# Reading the interface of a minibinder against a type I restriction enzyme R protein N-terminal domain-containing protein

The bacterial target: MQFLNFPTYHFRFKNSENKTHIFDEIRKKFVVLQPEEWVRQHVVQYLLHEKNYPKSLINVEKELKVNGLNKRYDVVVYRPDGSIFLVVECKAPTVSISQATFDQIARYNMTLNATILMVTNGISHYYCMVDFQAQQYRFLKTLPDYSIVK

The starting minibinder, 86 residues long: MMIEIFQGPNEMIIRLVDDGKVLIELKFVPGEPFVLYRADVSDELVESFIKAVAQIFKEMLGEEEAREFLYNAELGKRLGLWRRFR

The site on this type I restriction enzyme R protein N-terminal domain-containing protein had three parts. The binder's first strand paired with a target strand, with I3, I5 and Q7 making backbone hydrogen bonds to target F13, F11 and Y9, respectively. Its first helix lay against target F13, L33 and W38. Binder M12, F28, P30, F57 and L61 gathered around M1 and F3 at the target's N-terminus.

All structures and changes in binding here were computed, not measured. Residues belong to the binder unless identified as the target's.

## 1. F6→E + E59→S

The calculation strongly favored F6→E + E59→S over the start. On the first helix, S59 kept the glutamate's contact with target L33 and added a hydrogen bond to target T20, a natural partner for a small hydroxyl side chain. On the first strand, E6 lay against target H10 as the phenylalanine had. Elsewhere, Q7 reached target F3, and the A52 backbone bonded to target N15. Neither mutation could be credited alone, and both were carried forward.

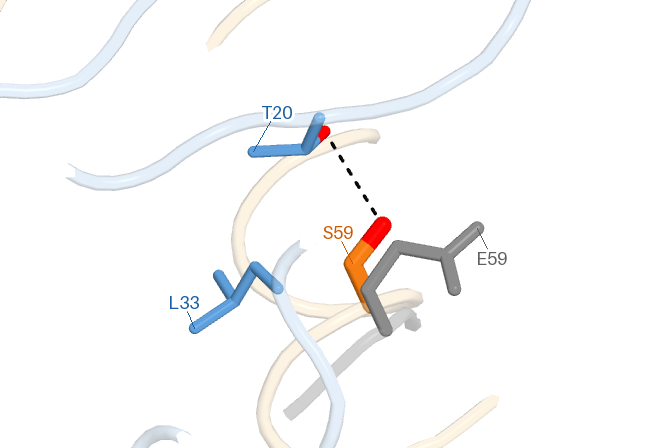
E59→S beside target T20 and L33, with the old side chain gray, the new one orange and target residues blue. Here and below, any dashes link polar atoms that lie close in one sampled model; only those that persist from model to model count as bonds in the text.

## 2. E6→A + N10→Q

E6→A + N10→Q was favored over variant 1. Alanine still touched target H10, while loop residue 10 only grazed target F3 before and after. Q7 gained a backbone hydrogen bond with target T8, but E4 lost its hold on target H10. These contacts did not clearly explain the gain, though position 6 apparently needed no large side chain. This became the best design so far.

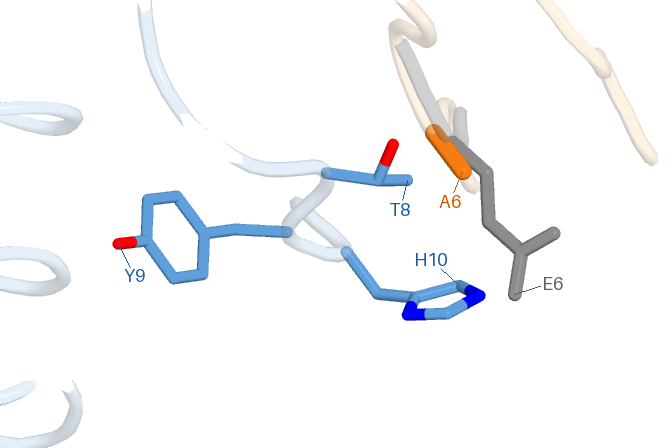
E6→A with target T8, Y9 and H10.

## 3. Q55→E + M60→A

The calculation disfavored Q55→E + M60→A, both on the first helix. M60 had spanned target F13, L33 and W38, whereas alanine fell short of target F13. E55 gave up the glutamine's contact with target N15, and the hydrogen bonds from A52 and S59 disappeared. Poorer hydrophobic filling or the polar losses could have been responsible. Variant 2 stayed in place.

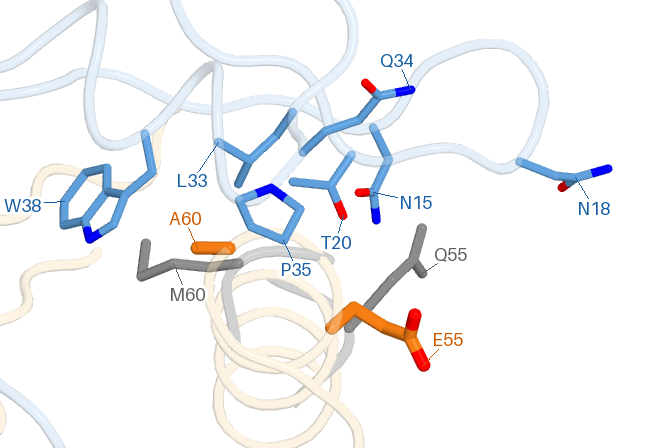
Q55→E + M60→A among target N15, T20, L33 and W38.

## 4. M2→T + S59→E

M2→T + S59→E was strongly disfavored. On the first strand, methionine had rested on target R12 and F30, while threonine merely brushed target F13. Glutamate at 59 kept target L33 but lost the hydrogen bond to target T20. Each mutation removed an interaction, so this variant alone could not assign the blame.

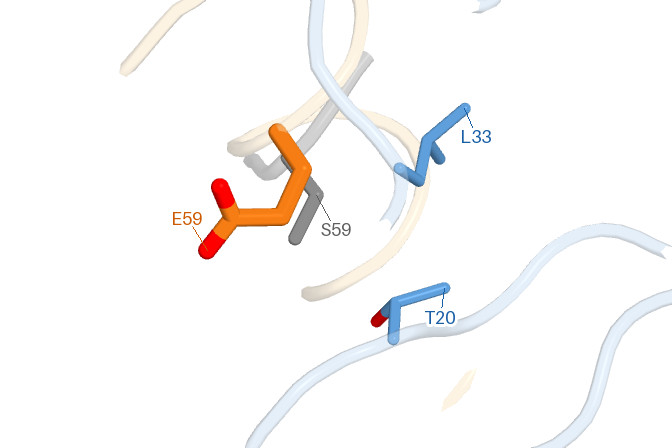
S59→E next to target T20 and L33.

## 5. I5→M

On its own, I5→M was disfavored by the calculation. Methionine preserved both the backbone pairing with target F11 and the packing against target F13, so the contacts offered no explanation. Perhaps the stiffer, β-branched isoleucine suited the paired strand better.

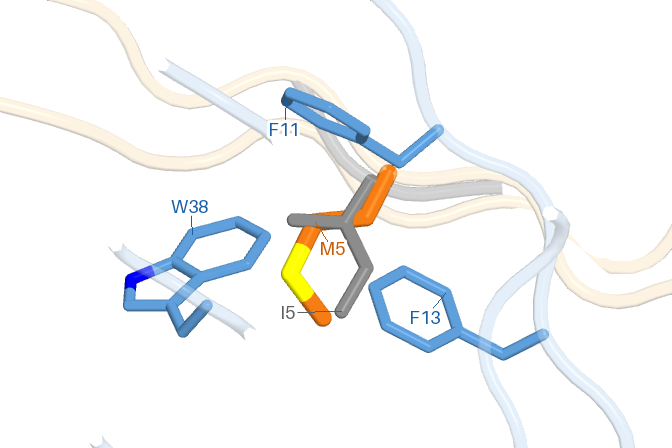
I5→M with target F11, F13 and W38.

## 6. L61→Q

The calculation favored L61→Q. Leucine at this first-helix position had touched only target M1. Glutamine kept that contact, extended to target Q2 and hydrogen-bonded to its backbone. An amide can satisfy a loop's free backbone groups as leucine cannot, which probably outweighed the contacts lost between Q55 and target N15 and between M60 and target L33. This variant became the best design so far.

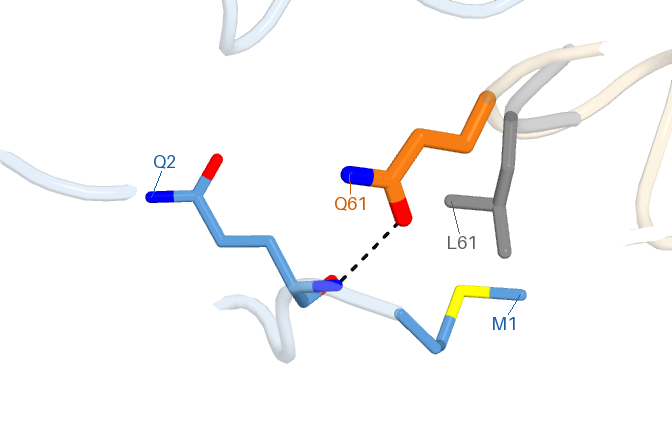
L61→Q beside target M1 and Q2.

## 7. Q7→Y + A52→T

Against variant 6, Q7→Y + A52→T was strongly disfavored. Q7 had touched target F3 and W38 and bonded to the backbone of target L4. Tyrosine bonded to the backbone of target Q2 instead and also reached target F11 and H42, while Q61 and E65 lost target M1. Residue 52 remained at the fringe, near target N15. The ring may have disturbed the target's N-terminus, although threonine's poor fit to helices could also have mattered.

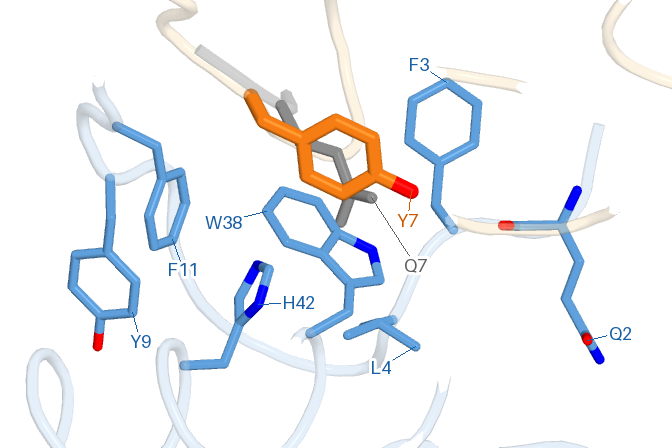
Q7→Y among target Q2, F3, L4, F11, W38 and H42.

## 8. E11→Y

The calculation was essentially indifferent to E11→Y. Glutamate and tyrosine alike only skimmed target F3 from this loop, so the aromatic ring apparently found nothing useful to cover. The mutation was not kept.

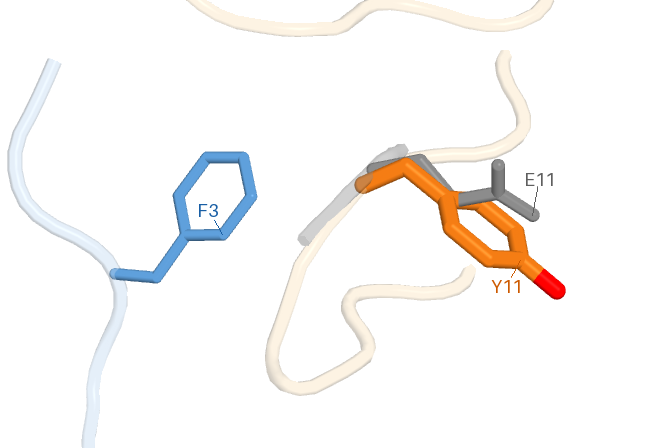
E11→Y near target F3.

## 9. M2→W + Q7→W

M2→W + Q7→W came out heavily disfavored. Residue 2 moved from target F30 to target R12 and K14. W7 lay against target F11, F13 and W38, but lacked glutamine's contacts with target F3 and L4, and F28 lost target F3 too. As in variant 7, a large ring at 7 accompanied lost N-terminal contacts, though again it was not tested alone.

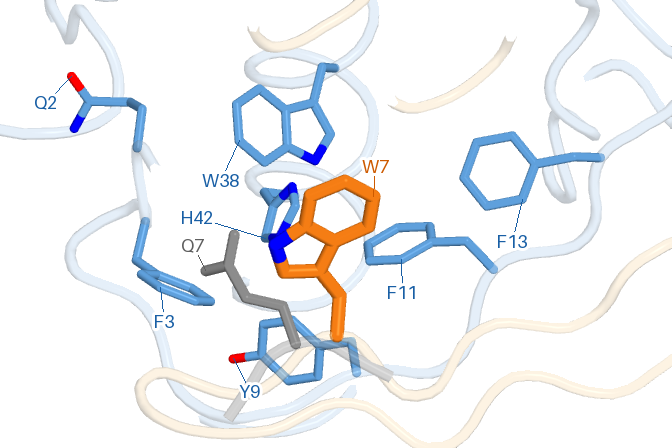
Q7→W with target F3, Y9, F11, F13 and W38.

## 10. I5→D

The calculation strongly disfavored I5→D. The complex could not be modelled reliably, leaving no new contacts to interpret. Isoleucine had paired with target F11 and covered target F13. Aspartate would probably bury a charge against that aromatic surface, and it is also a poor strand former.

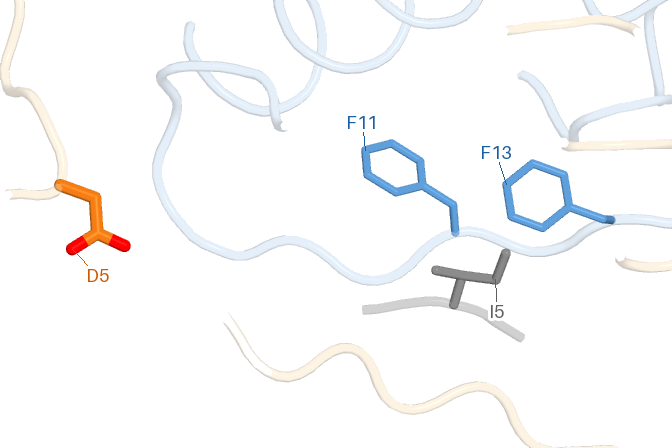
I5→D near target F11 and F13, with the variant laid onto the earlier design's pose.

## 11. E11→M + E65→M

E11→M + E65→M was disfavored by a wide margin. Residue 11 still hardly reached target F3, and residue 65, on the second helix, still touched target M1. Farther away, Q7 exchanged its hydrogen bonds with target L4 and T8 for backbone pairing with target Y9. Contacts at the mutated positions did not account for the drop.

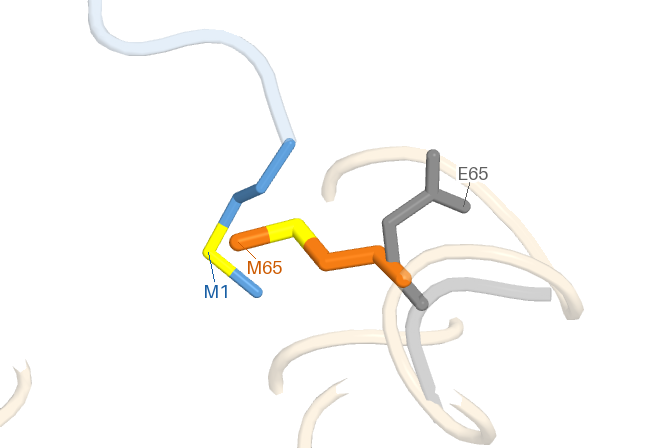
E65→M beside target M1.

## 12. F28→L

The single mutation F28→L was strongly disfavored. From the third strand, phenylalanine had bridged target M1 and F3, while leucine reached only target M1. E65 also lost target M1, and Q7 its bond with target T8. Hydrophobicity alone seemed insufficient here, with the ring's size and flat face probably needed to engage target F3.

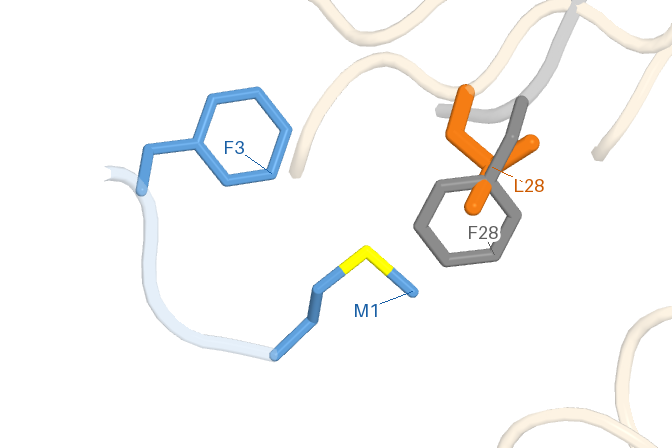
F28→L with target M1 and F3.

## 13. M60→E

The calculation heavily disfavored M60→E. No dependable binding arrangement emerged. Methionine had lain against target F13 and W38, where a carboxylate would likely have had to shed water with little compensation.

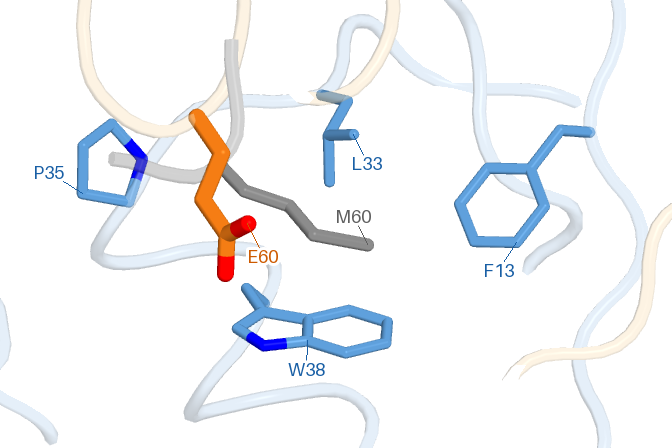
M60→E with target F13, L33, P35 and W38.

## 14. P30→I + E68→F

P30→I + E68→F was strongly disfavored. Isoleucine kept proline's contact with target F3, and F68 on the second helix settled against target M1, which glutamate had scarcely reached. However, Q61 lost target M1, and Q7 lost its bonds with target L4 and T8. A looser loop at 30 or crowding from the new ring were both plausible causes.

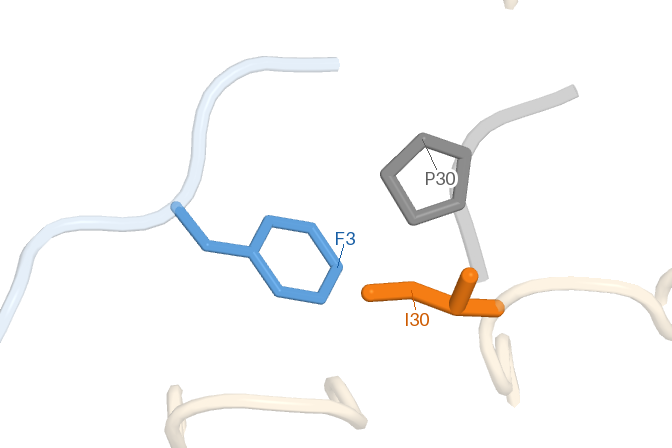
P30→I beside target F3, with the old binder laid onto the new pose.

## 15. M2→T + S59→K

M2→T + S59→K left predicted binding about the same and was not kept. T2 traded target F30 for target K14. K59 lay along target T20 and L33 without serine's hydrogen bond, so that bond appeared dispensable. Since variant 4 also carried M2→T, glutamate at 59 became the likelier cause of that earlier loss, although the two backgrounds differed at position 61.

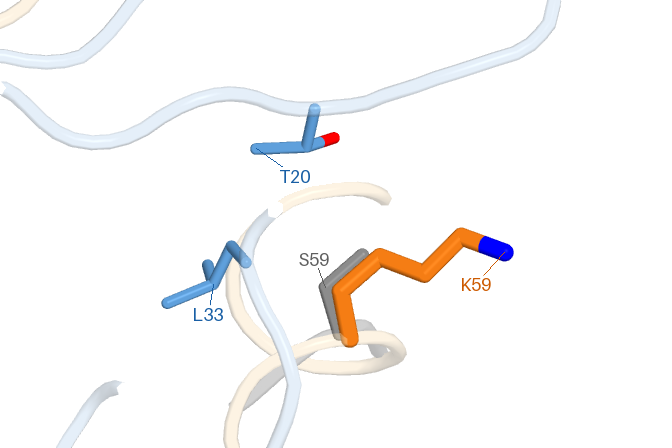
S59→K next to target T20 and L33.

## 16. G8→H + M60→W

The calculation strongly disfavored G8→H + M60→W. Histidine made fuller contact with target T8 than the loop glycine had. W60 touched target M1, L33 and W38 but left target F13, while Q7 lost target W38 and Q61 stopped packing against target Q2. Tryptophan may have been too bulky, or the loop may have needed glycine's flexibility.

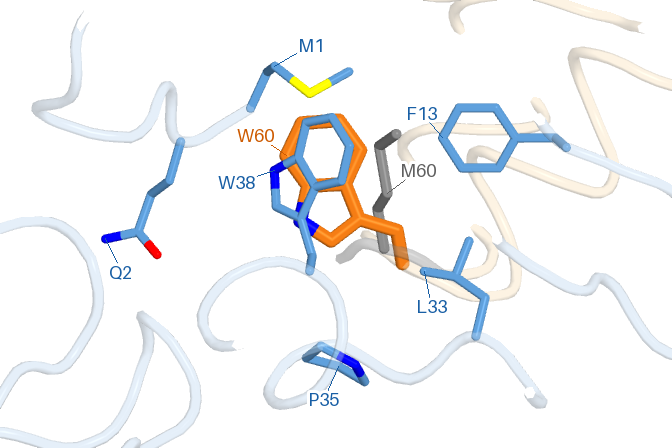
M60→W among target M1, F13, L33 and W38.

## 17. F57→V + Q61→H

F57→V + Q61→H proved heavily disfavored. Both helix positions still touched target M1, but histidine lost glutamine's packing and hydrogen bond with target Q2, and Q7's bonds with target L4 and T8 vanished. Those polar losses probably mattered, as might valine's smaller surface and weaker helix preference.

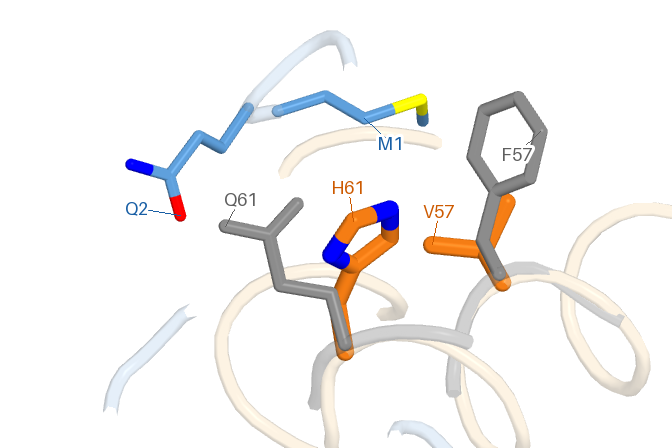
F57→V + Q61→H beside target M1 and Q2.

## 18. Q7→I + M60→E

Q7→I + M60→E was strongly disfavored by the calculation. The binder's placement was too uncertain to assign contacts. Isoleucine had no amide to bond with the backbone of target L4, but M60→E had produced a similar result alone, so the cost of Q7→I remained unknown.

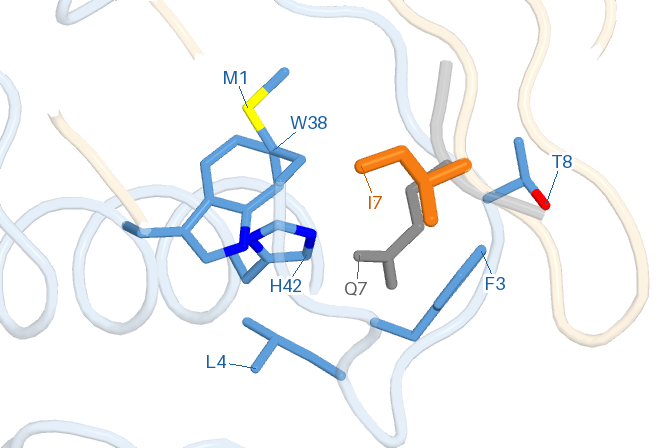
Q7→I with target F3, L4, T8 and W38.

## 19. E11→V + E68→Y

The calculation disfavored E11→V + E68→Y by a large margin. Residues 11 and 68 stayed at the edge of target F3 and M1, respectively, which explained little. Q61 and E65 no longer packed against target M1, although E65 bonded to its backbone, and Q7 switched its backbone bond from target T8 to target Y9. The effect may therefore have been indirect.

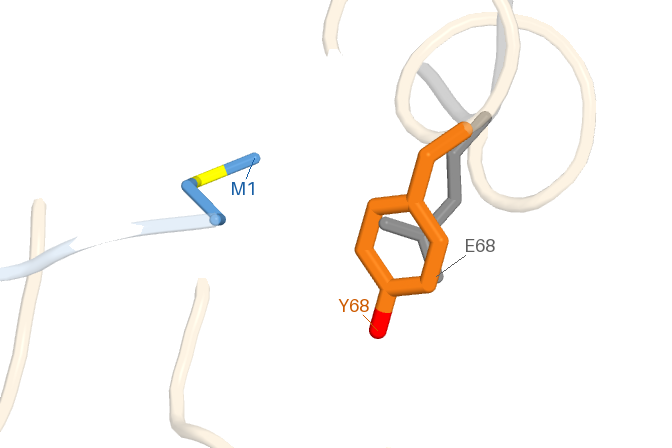
E68→Y near target M1.

## The final design and what the target wants

Variant 6 was the best overall, and the calculation strongly favored it over the start. It carried F6→A + N10→Q + E59→S + L61→Q.

Its sequence: MMIEIAQGPQEMIIRLVDDGKVLIELKFVPGEPFVLYRADVSDELVESFIKAVAQIFKSMQGEEEAREFLYNAELGKRLGLWRRFR

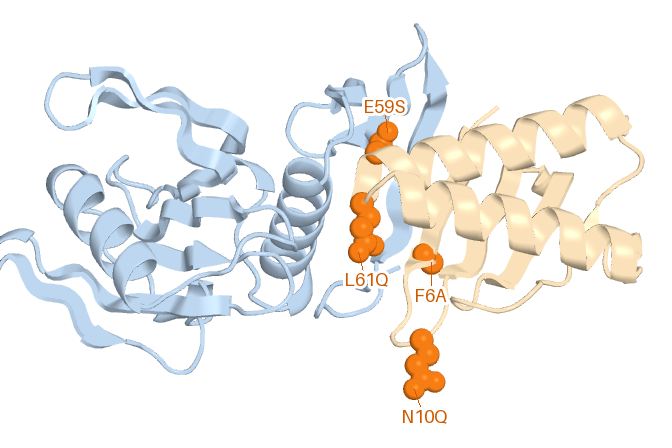
The whole final complex, with the target pale blue, the binder pale orange and side chains that differ from the start as orange spheres.

The predictions favored a first strand paired with target F11 and F13, with isoleucine at 5 in preference to methionine or, especially, aspartate. Alanine sufficed at 6. On the helix, they favored a flexible hydrophobic methionine at 60 against target F13 and W38, and serine at 59 beside target T20, with lysine tolerated alongside M2→T. Acidic residues were best avoided at 5 and 60, and probably at 59.

Around the target's N-terminus, the predictions favored an aromatic F28 across target M1 and F3, and a glutamine at 61 that could bond to the backbone of target Q2. Keeping Q7, P30 and F57 also looked prudent, though these were changed only in pairs. Variants with large rings at 7 or 60, or with hydrophobic replacements for E65 or E68, were all disfavored, always with a second mutation present. Overall, predicted binding benefited more from well-fitted side chains and well-placed polar groups than from added bulk.